A lone histidine, set in a loop after two alanines and before a glycine, marks the site on this DUF1203 domain-containing protein from Pseudomonadota. The rest of the site is made of strands, neighbouring loops and a helix bearing charged side chains.

Target sequence: MAYRIEGLPYQAFAGLFDLSDEDLENRGMKRVVATSDRGFPCRVSLADAKAGDELILLNHISHDVATPYRSAYAIYVSKRAEMAVHVDREPPVFAGRPLGLRGFGTDGMLKDARLAMPGEADGKIRDLLADPRIATIHAHNAAHGCFVARIDRDDTGDAA

Starting design, an 88-residue minibinder: GKKKKNEEEFKKMAKEVIQETAEFSDEAIALILMMKAFEAGLISEKAFTKENAEILKELVKEFKEKGEDADYDEFYEELKKRGFEFNV

All structures and binding effects described here come from computational prediction, not from experiment. Each mutant is built on and compared with the reference, the best design so far.

At the start, the binder's Phe24 rests on target Leu110 and Lys111, and Ser25, in the same loop, hydrogen bonds to target Asp112. Along binder helix 2, Glu27, Ala28 and Leu31 follow the target strand from Asp112 to Leu115, and Phe38 meets target Ala143 and the histidine, His144. In the next binder loop, Glu45 hydrogen bonds to that histidine and Phe48 lies against target Ala142 and Ala143. Binder Lys50, in helix 3, forms a salt bridge with target Glu120.

Against the target, the F24L/F48L form is predicted to perform far worse than the reference. Both loop phenylalanines become smaller, and the model can no longer place the binder reliably. Leucine may cover too little of target Leu110 and Lys111, or of Ala142 and Ala143, but the two effects cannot be separated.

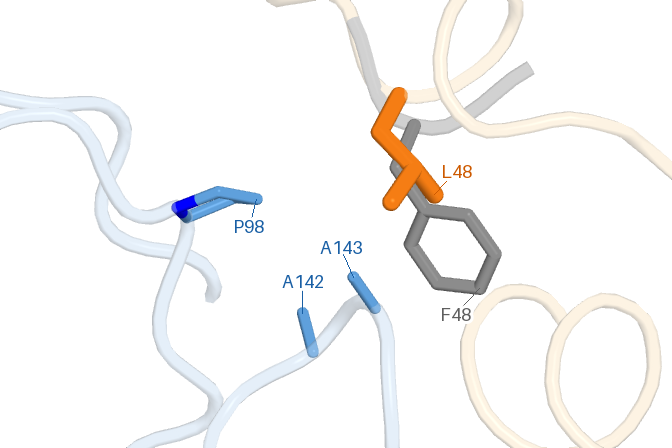
F48L beside target Pro98, Ala142 and Ala143, with the old side chain gray, the new one orange and target residues blue. Throughout, dashed lines are the polar contacts of just the one model drawn; the discussion ignores those that don't recur across predictions.

The binder bearing A53R is modelled to engage the target far less tightly than the reference does. Ala53, in helix 3, only grazes target Leu115, and with arginine no dependable complex emerges. A long, charged side chain probably fits poorly beside that hydrophobic residue.

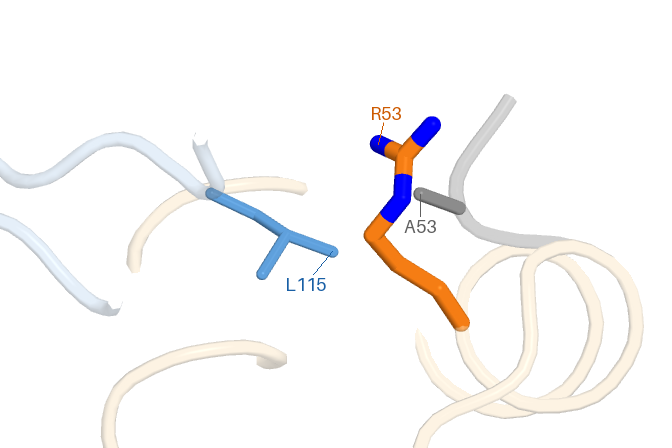
A53R beside target Leu115.

The E39Q mutation boosts predicted affinity for the target. This helix 2 position makes no lasting contact as either glutamate or glutamine, so contacts do not explain the gain, although removing a negative charge could act indirectly. The mutant becomes the reference.

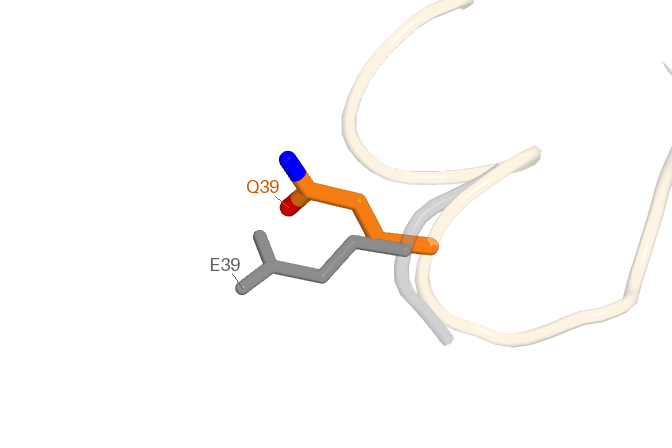
E39Q, with no target residue near enough to be drawn.

With Gln39 in place, the A53R form is predicted to perform far worse than the reference. Here binder Ala53 sits directly against target Leu115, and arginine again leaves the binding mode unresolved. The same result in two backgrounds suggests little tolerance for its bulk or charge.

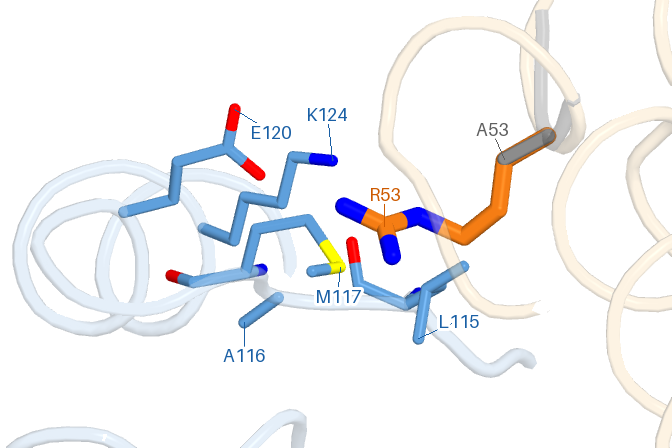
A53R laid onto the earlier design's pose, with target Leu115, Ala116, Met117, Glu120 and Lys124.

The binder bearing L31V/F38L is expected to engage the target far less tightly than the reference does. In the reference, Leu31 nestles against target Gly100 and Leu115, while Phe38 covers target Ala143 and His144. The mutant has no trustworthy placement. Shrinking both side chains plausibly loosens helix 2 from the target, though either change could be responsible.

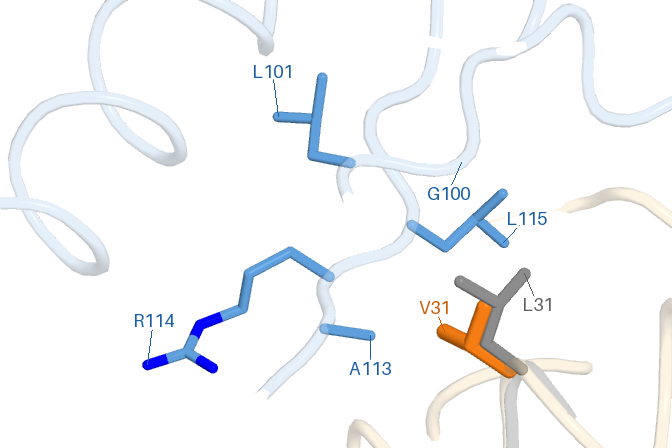
L31V among target Gly100, Leu101, Ala113, Arg114 and Leu115.

The L31M/F48V mutations severely compromise computed affinity. Flexible methionine replaces the leucine at target Gly100 and Leu115, and a short valine replaces the ring at target Ala142 and Ala143. Lost hydrophobic packing is a reasonable guess, but the complex is too uncertain to inspect, and neither mutation can be singled out.

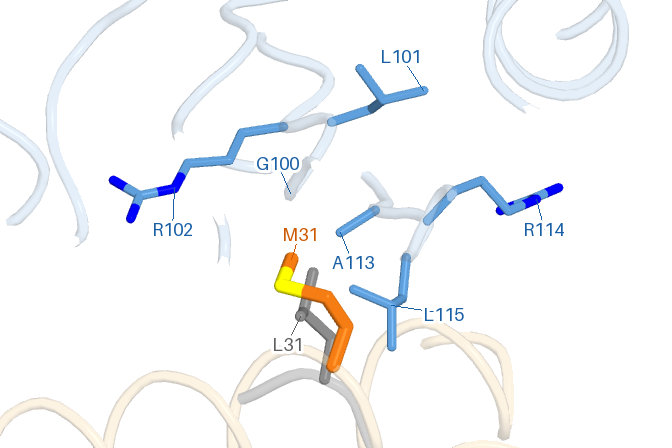
L31M near target Gly100, Arg102, Ala113 and Leu115.

Against the target, the L31W/F48V form is predicted to fare far worse than the reference. Binder position 31 now carries a much larger side chain, and again no reliable arrangement is found. Tryptophan may crowd the target strands, but this mutant shares Val48 with the previous one, and that alone could account for both.

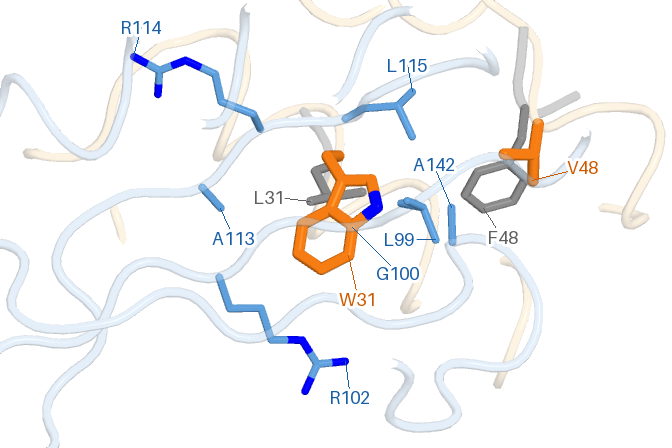
L31W/F48V with target Leu99, Gly100, Arg102, Leu115 and Ala142.

The binder bearing T21H/F48Y is modelled to engage the target more tightly than the reference does. Tyr48 keeps the ring's contacts with target Ala142 and Ala143, reaches Pro98 and Met117, and hydrogen bonds to the Ala142 backbone. Binder Leu31 also gains contact with that alanine. Binder Lys50 trades its salt bridge for packing against target Met117 and Glu120, and binder Glu27 loses a salt bridge that the reference makes with target Arg114.

Position 21, in binder helix 1, has no stable contact before or after. Tyrosine, which adds a polar group while keeping the ring, is thus the likelier cause, though it is not tested alone. Both mutations carry forward.

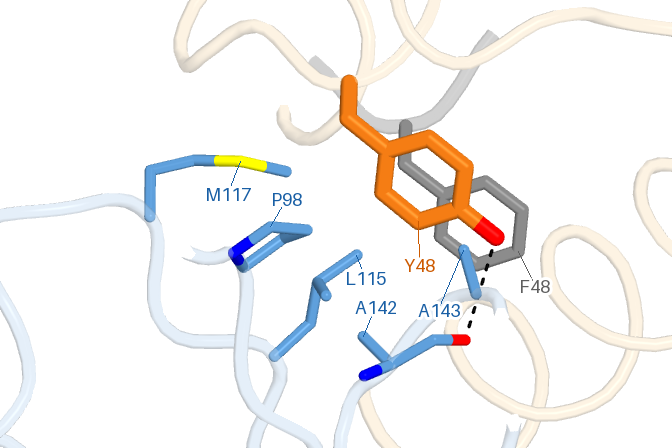
F48Y with target Pro98, Leu115, Met117, Ala142 and Ala143.

The F24V mutation compromises predicted affinity. Phe24 leans on target Leu110, whereas valine meets Asp112 instead, and binder Leu31 loses touch with target Ala142. Valine seems too short to reach the leucine, and a charged aspartate is a poor substitute as a packing partner.

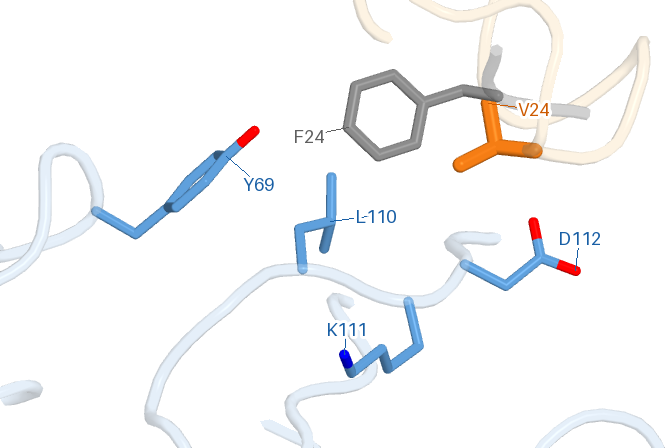
F24V with target Tyr69, Leu110, Lys111 and Asp112.

The L31I form is computed to perform far worse against the target than the reference. Leucine touches target Gly100, Leu115 and Ala142, while isoleucine lies only along Ala113, Arg114 and Leu115. Binder Tyr48 also loses target Met117, although binder Lys50 regains its salt bridge with Glu120. Since the two residues are isomers, shape is the likely issue: branching next to the backbone may keep isoleucine out of the space over the glycine.

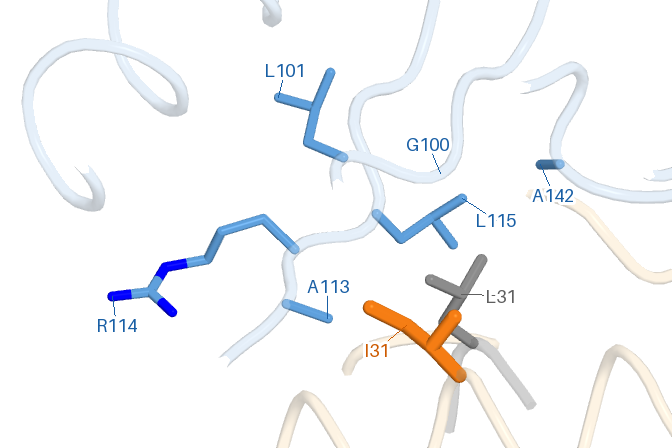
L31I with target Gly100, Ala113, Arg114, Leu115 and Ala142.

The binder bearing E27D is predicted to engage the target more tightly than the reference does. Aspartate retains glutamate's packing against target Arg114 and Leu115, its hydrogen bond to the Leu115 backbone and its salt bridge with Lys124. Nearby, binder Ser25 gains hydrogen bonds to target Arg114 and the Ala113 backbone. The shorter acid may draw this loop closer to the strand, apparently outweighing a new like-charge approach between binder Lys57 and target Lys124. This mutant becomes the reference.

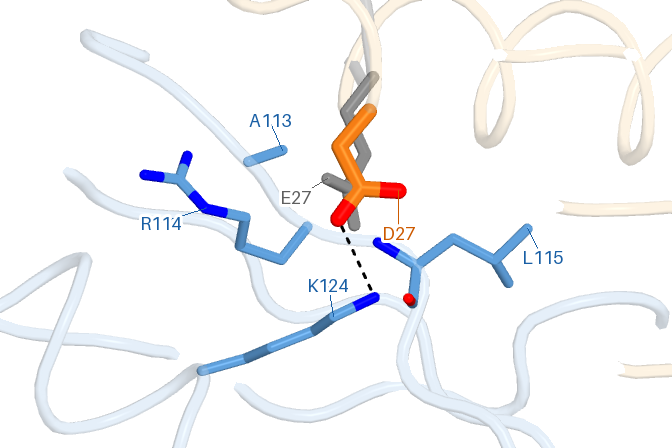
E27D with target Ala113, Arg114, Leu115 and Lys124.

The D27E/T49Y mutations sharply reduce modelled affinity. One restores the longer acid, and the other puts a large ring at a loop position where threonine only brushes target Met117. No convincing complex results. Because the previous reference docks with Glu27, Tyr49 probably explains much of the loss, perhaps through crowding.

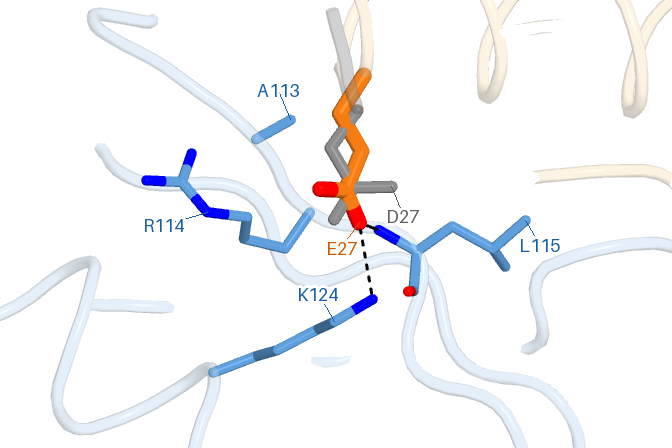
D27E with target Ala113, Arg114, Leu115 and Lys124.

Against the target, the E45D form is predicted to perform about on a par with the reference. By now Glu45 only skims target His144, and aspartate makes no persistent contact, so there seems little to lose. The reference keeps Glu45.

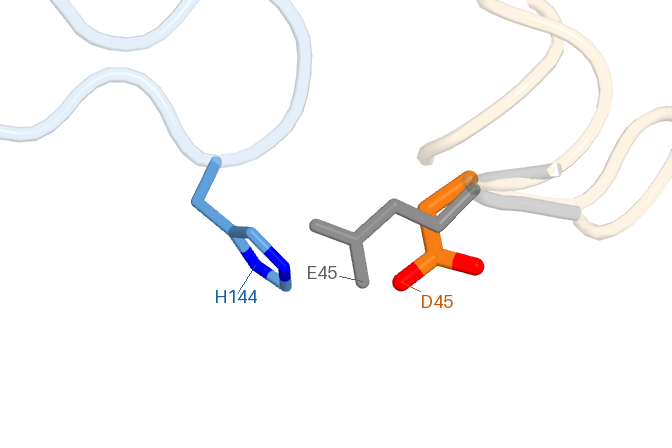
E45D beside target His144.

The binder bearing M35W is expected to engage the target about as tightly as the reference does. Met35, in helix 2, lightly touches target Arg102, Ala142, Ala143 and Gly145. Tryptophan stays just as loosely against the loop and loses the arginine, while binder Glu45 settles against target His144. The added bulk appears tolerated without finding useful packing, and it is not carried forward.

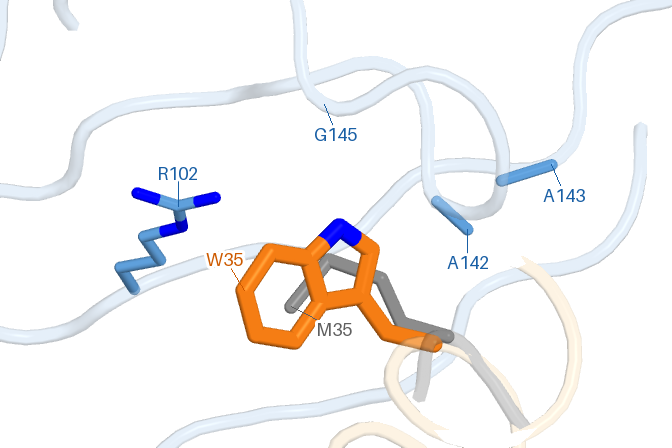
M35W with target Arg102, Ala142, Ala143 and Gly145.

The D27A mutation greatly compromises predicted affinity. Alanine makes only glancing contact with target Ala113 and Arg114, giving up the Leu115 backbone hydrogen bond and the Lys124 salt bridge. Binder Ser25 also loses hydrogen bonds to target Asp112, Ala113 and Arg114. New packing of binder Met35 on target Ala142, and of binder Ala53 on target Leu115, does not compensate. The carboxylate appears to anchor the surrounding polar network.

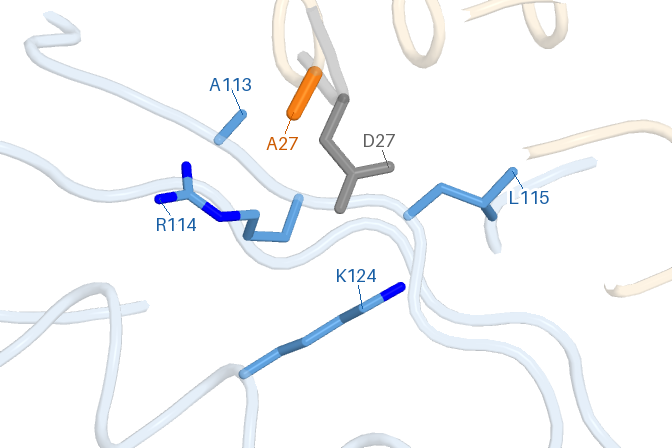
D27A with target Ala113, Arg114, Leu115 and Lys124.

The best design overall is T21H/E27D/E39Q/F48Y, which has a confidently modelled interface and is predicted to bind far better than the start.

Final sequence: GKKKKNEEEFKKMAKEVIQEHAEFSDDAIALILMMKAFQAGLISEKAYTKENAEILKELVKEFKEKGEDADYDEFYEELKKRGFEFNV

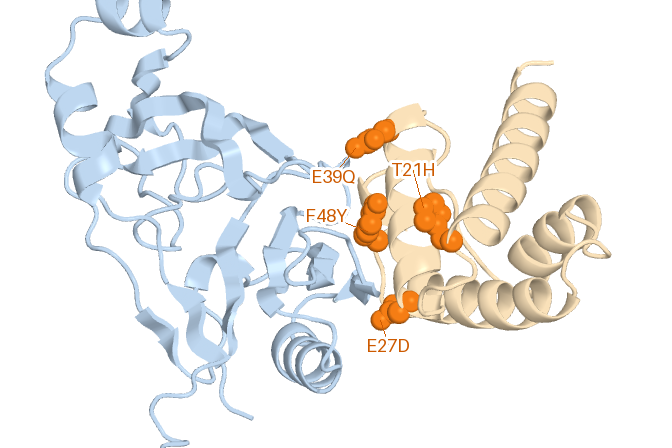
The final complex, with the target pale blue, the binder pale orange and the side chains changed by T21H/E27D/E39Q/F48Y as orange spheres.

The predictions favor a binder that combines a polar anchor on the target's Asp112 to Leu115 strand with closely fitted hydrophobic packing. The anchor is a short acid at binder position 27, reaching the target's Leu115 backbone and Lys124, supported by hydrogen bonds from binder Ser25. For packing, they favor leucine at 31 over target Gly100, Leu115 and Ala142, and phenylalanine at 24 against target Leu110. Aromatic residues at 38 and 48 cover the target's histidine loop, with tyrosine apparently preferred at 48, though the evidence for both comes only from paired mutations. Glutamine is favored over glutamate at 39 for reasons the contacts do not reveal, while positions 35 and 45 tolerate the changes tried.

The predictions argue against removing the acid at 27, putting isoleucine at 31, shrinking 24 to valine or placing arginine at 53. With less certainty, they also disfavor smaller aliphatic residues at 38 and 48 and a bulky ring at 49.